# Antibody Fv variants against a HicB family protein

The target was a HicB family protein from Bacillota.

Target sequence: MMKLFYPAVFEKEEDGRYFVYFPDIEGCNTQGDTIDQAYEMAFDALGLVLSHYKDNNIEIPTPSEPKSIELSDNQVAVIVQFDMLEYQKKYESKAVKKTLTIPSWLNELAIEQNINFSQVLQDALMNKVNM

Starting Fv, with heavy (H:) and light (L:) chains each numbered sequentially: VH: EVQLVQSGAEVKKPGESLKISCKGSGYISPTNAIGWVRQMPGKGLEWMGIILPGYSLIRYSPSFQGQVTISADKSITTAYLQWSSLKASDTAMYYCARSLGFSPFDYWGQGTLVTVSS VL: DIVMTQTPLSSPVTLGQPASISCRSSQSLLRQNGINYLSWLQQRPGQPPRLLIYDASKRFSGVPDRFSGSGAGTDFTLKISRVEAEDVGVYYCMQYHSSSSTFGGGTKVEIK

In silico complex, binder last:
Amino acid sequence: MMKLFYPAVFEKEEDGRYFVYFPDIEGCNTQGDTIDQAYEMAFDALGLVLSHYKDNNIEIPTPSEPKSIELSDNQVAVIVQFDMLEYQKKYESKAVKKTLTIPSWLNELAIEQNINFSQVLQDALMNKVNM
Amino acid sequence: EVQLVQSGAEVKKPGESLKISCKGSGYISPTNAIGWVRQMPGKGLEWMGIILPGYSLIRYSPSFQGQVTISADKSITTAYLQWSSLKASDTAMYYCARSLGFSPFDYWGQGTLVTVSS
Amino acid sequence: DIVMTQTPLSSPVTLGQPASISCRSSQSLLRQNGINYLSWLQQRPGQPPRLLIYDASKRFSGVPDRFSGSGAGTDFTLKISRVEAEDVGVYYCMQYHSSSSTFGGGTKVEIK
Repeated sequence: MMKLFYPAVFEKEEDGRYFVYFPDIEGCNTQGDTIDQAYEMAFDALGLVLSHYKDNNIEIPTPSEPKSIELSDNQVAVIVQFDMLEYQKKYESKAVKKTLTIPSWLNELAIEQNINFSQVLQDALMNKVNM
Repeated sequence: EVQLVQSGAEVKKPGESLKISCKGSGYISPTNAIGWVRQMPGKGLEWMGIILPGYSLIRYSPSFQGQVTISADKSITTAYLQWSSLKASDTAMYYCARSLGFSPFDYWGQGTLVTVSS
Repeated sequence: DIVMTQTPLSSPVTLGQPASISCRSSQSLLRQNGINYLSWLQQRPGQPPRLLIYDASKRFSGVPDRFSGSGAGTDFTLKISRVEAEDVGVYYCMQYHSSSSTFGGGTKVEIK
């Protein structure tokens, strides 16, 4: 699982509010009334956009070095982390179908006991994958 | 699939209060914002304001500041538009629409028709 | 507030012919990241609006490629290369450069 660190440009507007964008990620921008709020919203916007990229097999951009970003007097660069697994665990509920085989005697017993096959598989996989 | 479902049409008299709702479903994120848009009969679209419930952030168009209240429930899935005292000039179609932060409105509710007459 | 002005107010067009709608903003919608914060919406009769174009020129998912957006700064254009019957409706530009968004007055496209 990948942790990436993207520079975000925080632009202070004349009314004291902040506009935020990510130079490396087209269309990933937000705003906030305070720098704390703007950071929180930028963190969540980054996660949403990059999760969409992964889900649609879009190549995730390489983060720029902060020093390479040209800044105006009203701008500052702030580093924002993205952790794909943590975002997916928190916000994504998309299910995938898998076709599997099990012994018929086990299938019949599980059905008789009203066992939820999907839930059992999911619990077992969670235990195996070390997060 | 993001869906926005609004509460049903309302017929009201001047001076009455009203609260209409917009419930979102599908993938929910703290970046989800709900905006409210008025369309008076035969007229264009008017941006009323926006709420980002995950951040306790509300912004109003200057034209609507103090005229309506935008709010959301604790689950951040339902937004509300509310009048304390309706006027006949509030007769309009009201849409909710979703954005991610302050991006364009990508998904729209079906609209709530509000009719205010004596 | 950023004022958005659309022209023409009405655009009657023959089926299969192009249509062009203009939107002008009272201030630049371009930010230092190179993006113009302008969208185009379509409202068919009796329906809610739907998003067609965002960031001035990008088509939203599911929008036919006969719709295209162009322009920058204060001047923007929506083009329909070959108008179809289903394109009848009112088209709005909307700026989201400011945290208080505004719409243009709308342009009605109709078949003559």

All structures and changes in binding were computed, and none was measured.

## Trial 1: L:R31L

L:R31 in CDR-L1 formed salt bridges with target residues E11 and E13 and lay against F19 (target residues carry no prefix). When leucine was introduced, predicted binding weakened, and the starting design remained the template, the best design so far. The variant could not be placed reliably on the target. Leucine has no charge to offer the glutamates, which probably contributed to the loss.

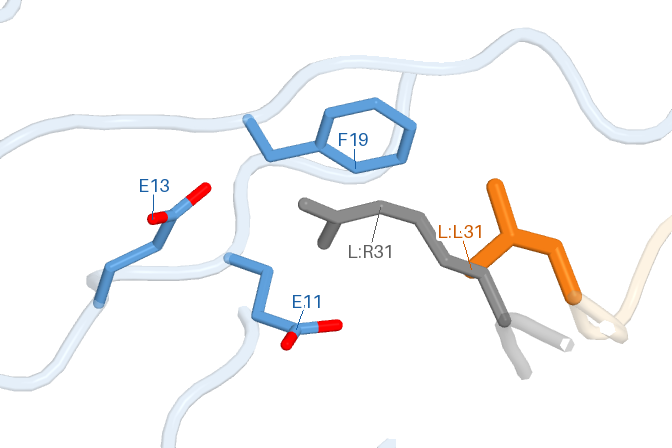
L:R31L beside target E11, E13 and F19, with the old side chain in gray, the new one in orange and target residues in blue. Only one of the repeated predictions is pictured each time, with dashes for its possible hydrogen bonds; the text follows the consensus of the predictions, so the two can differ.

## Trial 2: H:T31V

H:T31 in CDR-H1 rested against D44 and A45 on a target helix. With valine in its place, predicted binding went up, and the variant became the template. Valine kept those contacts and also reached M41. It has nearly the shape of threonine, with a methyl replacing the hydroxyl, so it probably suited the nonpolar surface of M41 and A45 better.

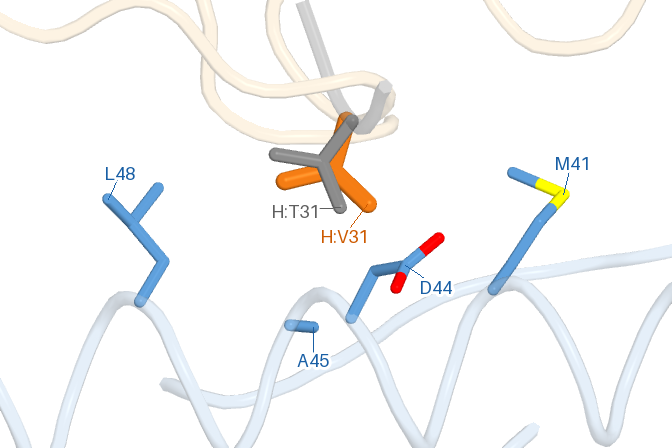
H:T31V with target M41, D44, A45 and L48.

## Trial 3: L:H97Y

L:H97 in CDR-L3 only grazed target Q31. Here tyrosine kept predicted binding about steady and was not carried forward. The larger ring made no consistent contact with the target, so it apparently added nothing to the interface.

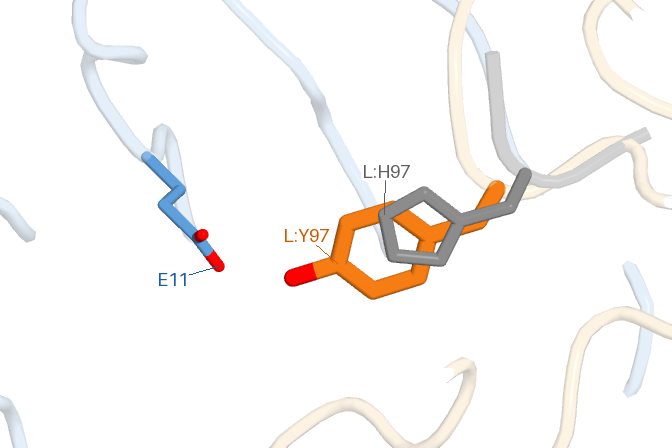
L:H97Y with target E11.

## Trial 4: L:H97S

The same histidine, at the edge of Q31, was next exchanged for a small polar residue. When serine was introduced, predicted binding stayed about the same, and the template was retained. Serine had no stable target partner, although H:R59 gained a hydrogen bond to Q31. Since a larger and a smaller residue were both tolerated, this side chain seemed to matter little.

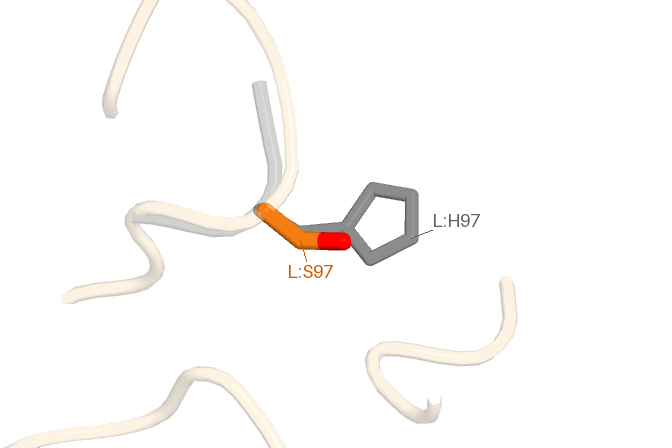
L:H97S, with no target residue near enough to be drawn.

## Trial 5: H:P30H

H:P30 in CDR-H1 sat against target D44 and Y91. With histidine there, predicted binding went down, so proline was kept. Histidine still met Y91 but no longer D44, and the neighboring H:V31 lost its contact with A45. Proline is compact and restricts the backbone, which may have held this stretch of the loop close to the helix.

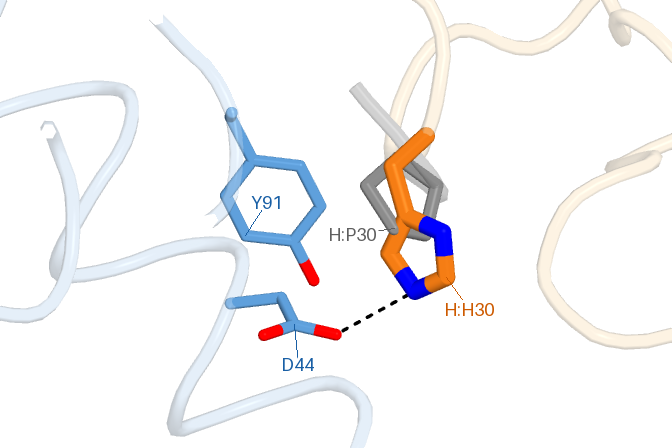
H:P30H with target D44 and Y91.

## Trial 6: L:Y37S

L:Y37 in CDR-L1 lay against F19 and N29 on the target's strands and hydrogen-bonded to N29. Here serine lowered predicted binding, and the template was unchanged. No dependable bound arrangement emerged for the variant. Serine retains a hydroxyl, but it was probably too short to reach N29 or to cover F19 as the aromatic ring had.

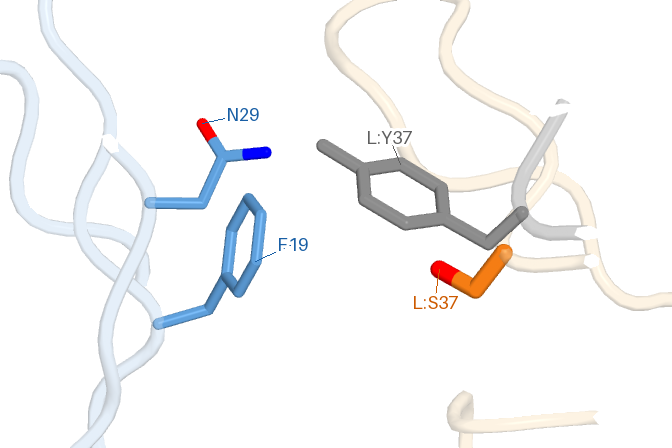
L:Y37S with target F19 and N29.

## Trial 7: H:Y27R

In the template, H:Y27 in CDR-H1 made only light contact with target L48 and E92. When arginine was introduced, predicted binding weakened, and the replacement was dropped. Arginine formed salt bridges with D55 and E92, lay along E92 and hydrogen-bonded to S51. Elsewhere, however, H:P30 lost its packing against D44 and L:Y37 its hydrogen bond to N29. Surface charge pairs often yield little once the cost of shedding water is paid, and these may not have offset the disturbance to existing contacts.

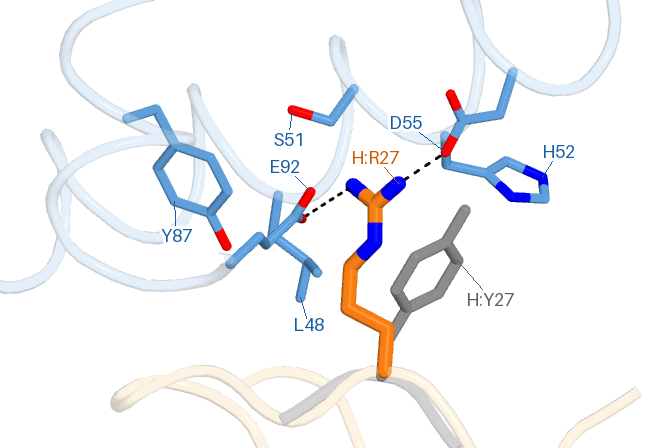
H:Y27R with target L48, S51, H52, D55, Y87 and E92.

## Trial 8: L:S98Q

L:S98 in CDR-L3 just brushed target Q31. With glutamine in its place, predicted binding essentially stayed put, and the template kept serine. The longer side chain found no lasting partner on the target, suggesting that this position was peripheral to the interface.

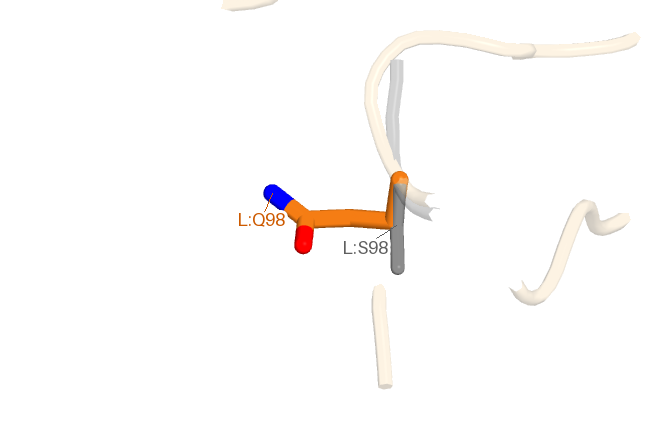
L:S98Q, with no target residue close enough to be shown.

## Trial 9: L:Q32S

L:Q32 in CDR-L1 hydrogen-bonded to target S72 and Q75. Here serine raised predicted binding and joined H:T31V in the template. Serine kept a hydrogen bond to Q75 and exchanged S72 for E11 as a partner. Its neighbors also adjusted: L:N33 gained packing against F19, while L:R31 lost its salt bridge with E11. The shorter side chain may have let the loop settle better against the target's strands, with less flexibility to give up on binding.

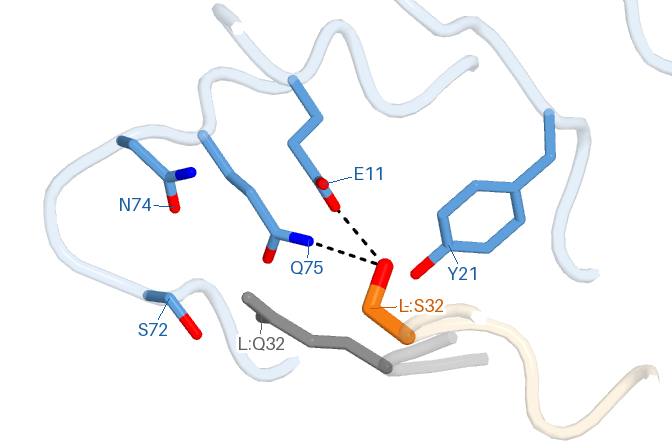
L:Q32S with target E11, Y21, S72, N74 and Q75.

## Trial 10: H:I28F

H:I28 in CDR-H1 had no persistent contact with the target. When phenylalanine was introduced, predicted binding weakened, so isoleucine stayed. The ring only skimmed Y91, and H:V31 regained a contact with M41 that the current template lacked. These contacts did not explain the decline.

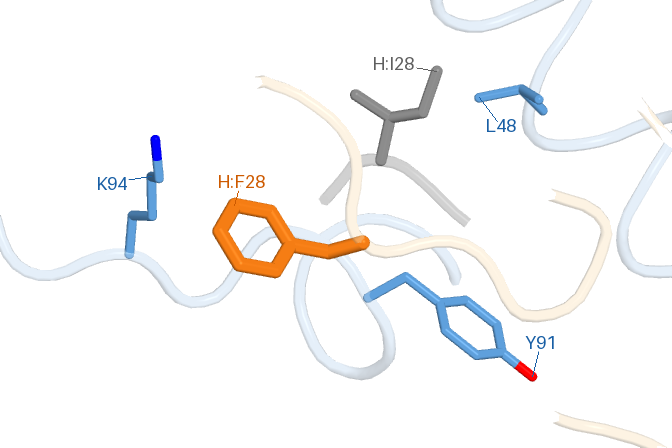
H:I28F with target L48, Y91 and K94.

## Trial 11: H:R59N

H:R59 in CDR-H2 formed a salt bridge with target D33 while lying near the like-charged R17. With asparagine there, predicted binding went down sharply, and the template kept arginine. Asparagine made only marginal contact with R17 and Q31, and L:N33 lost its packing against F19. The pairing with D33 was probably worth much more than any relief from repulsion by R17, and a short, neutral amide could not replace it.

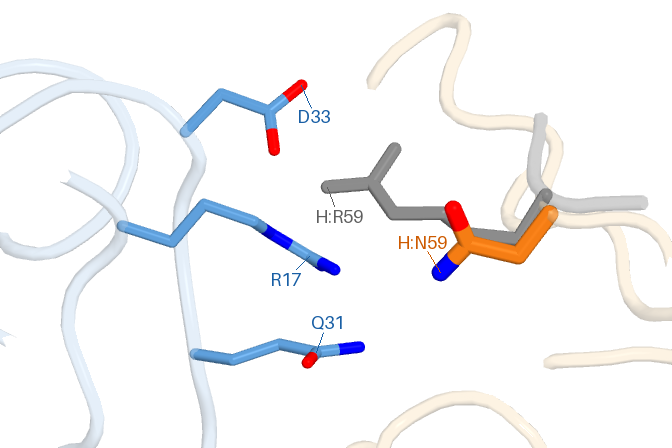
H:R59N with target R17, Q31 and D33.

## Trial 12: H:V31L

In the current template, H:V31 rested against target D44 alone. Here leucine raised predicted binding, and the variant, still carrying L:Q32S, became the template. Leucine spanned M41, D44 and A45, although L:S32 lost its hydrogen bond to Q75. The progression from threonine through valine to leucine suggested that this helical patch favored a nonpolar side chain with enough reach to cover it.

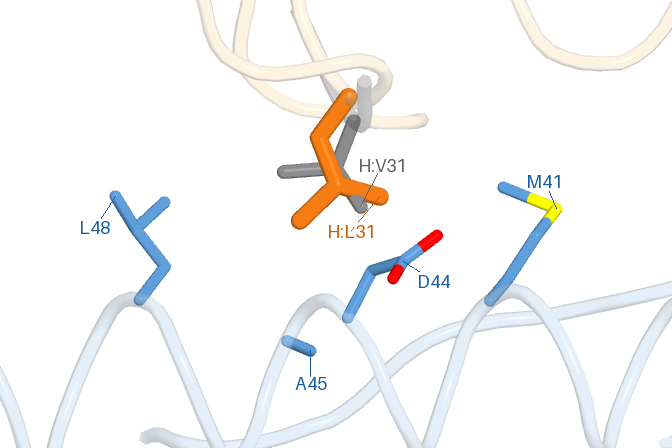
H:V31L with target M41, D44, A45 and L48.

## Trial 13: L:R31N

L:R31 now formed a salt bridge with target E13 and still lay against F19. When asparagine was introduced, predicted binding weakened greatly, and the replacement was rejected. The variant's position on the target was too uncertain to assign contacts. Neither nonpolar leucine nor polar asparagine had substituted for arginine, so the site probably depended on its positive charge, its length or both.

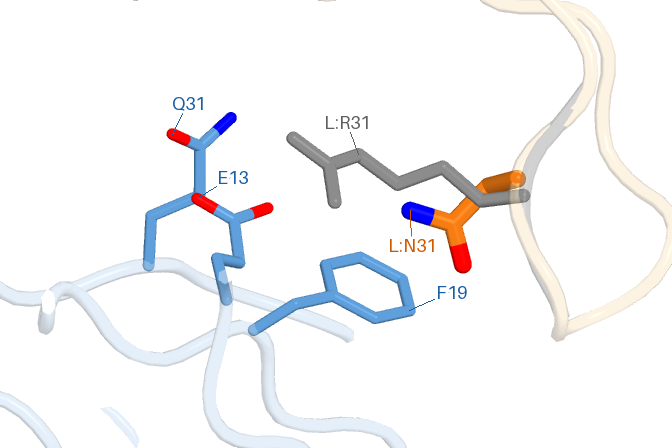
L:R31N laid onto the earlier design's pose, with target E13, F19 and Q31.

## Trial 14: L:S99L

L:S99 in CDR-L3 lightly touched target R17 and Q31. With leucine in its place, predicted binding went down steeply, so serine was retained. Leucine packed against Q31, H:F102 gained contact with T30, and L:S32 recovered its hydrogen bond to Q75. However, the backbone hydrogen bond between L:H97 and Q31 disappeared. A bulky nonpolar group may have crowded this polar site and disrupted that bond, at a cost the added contacts did not repay.

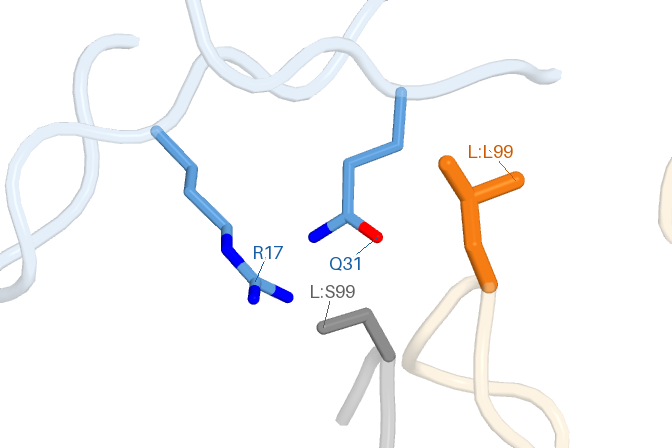
L:S99L with target R17 and Q31.

## Trial 15: L:S99T

L:S99, with its glancing contacts to R17 and Q31, was then replaced by threonine. Here the replacement kept predicted binding about steady and was not adopted. Threonine touched the same residues just as lightly. It retains the hydroxyl and adds only a methyl, so the contrast with leucine suggested that the position suited a small polar side chain.

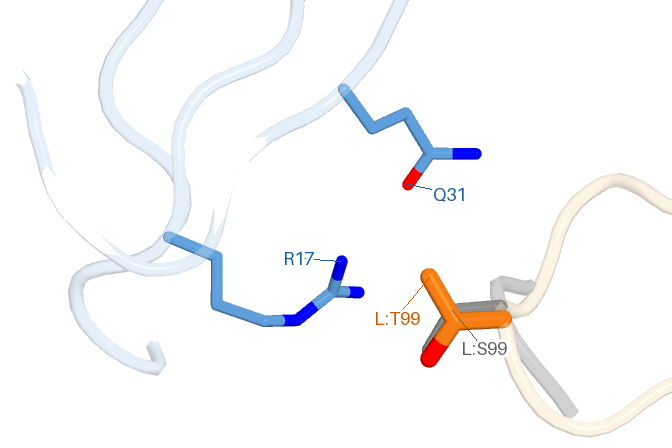
L:S99T with target R17 and Q31.

## The design with H:T31L/L:Q32S

The best design overall was H:T31L/L:Q32S, from trial 12. It was predicted to bind far better than the starting Fv, and confidence in its modelled interface was moderate.

Final sequence: VH: EVQLVQSGAEVKKPGESLKISCKGSGYISPLNAIGWVRQMPGKGLEWMGIILPGYSLIRYSPSFQGQVTISADKSITTAYLQWSSLKASDTAMYYCARSLGFSPFDYWGQGTLVTVSS VL: DIVMTQTPLSSPVTLGQPASISCRSSQSLLRSNGINYLSWLQQRPGQPPRLLIYDASKRFSGVPDRFSGSGAGTDFTLKISRVEAEDVGVYYCMQYHSSSSTFGGGTKVEIK

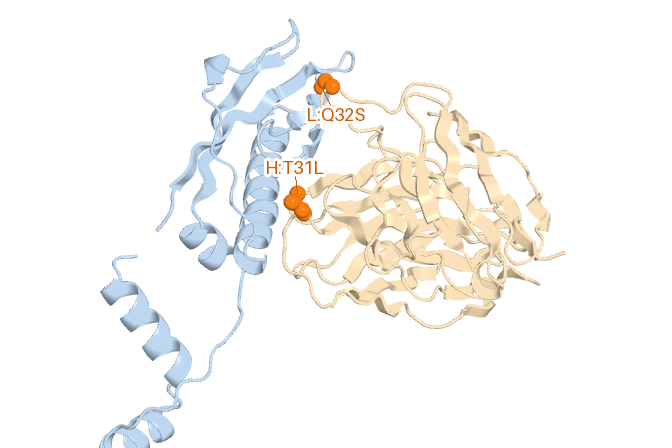
The whole final complex, with the target in pale blue, the binder in pale orange and the H:T31L/L:Q32S side chains as orange spheres.

## What the predictions favored

On the target's helices, the predictions favored close, largely nonpolar packing by the heavy chain. Leucine was the best residue tried at H:31, covering M41, D44 and A45, and proline was preferred to histidine at H:30, against D44 and Y91. H:Y55, H:L57, H:L100 and H:F102 also contacted the helices, and L:K58 paired with E26 in a target loop, but these positions were not varied.

On and beside the strands, the predictions favored long, positively charged side chains at L:31, facing E13, and at H:59, facing D33. They also favored tyrosine at L:37, with its ring against F19 and a hydrogen bond to N29, and a small hydrogen-bonding residue at L:32, near E11. Serine or threonine suited L:99, while the side chains tried at L:97 and L:98 made little difference.

The predictions argued most strongly against replacing either arginine with a short neutral residue or placing a bulky nonpolar one at L:99. They also disfavored arginine at H:27 and phenylalanine at H:28. Added contacts alone were a poor guide, since H:Y27R and L:S99L both gained partners while disturbing existing interactions, and both lowered predicted binding.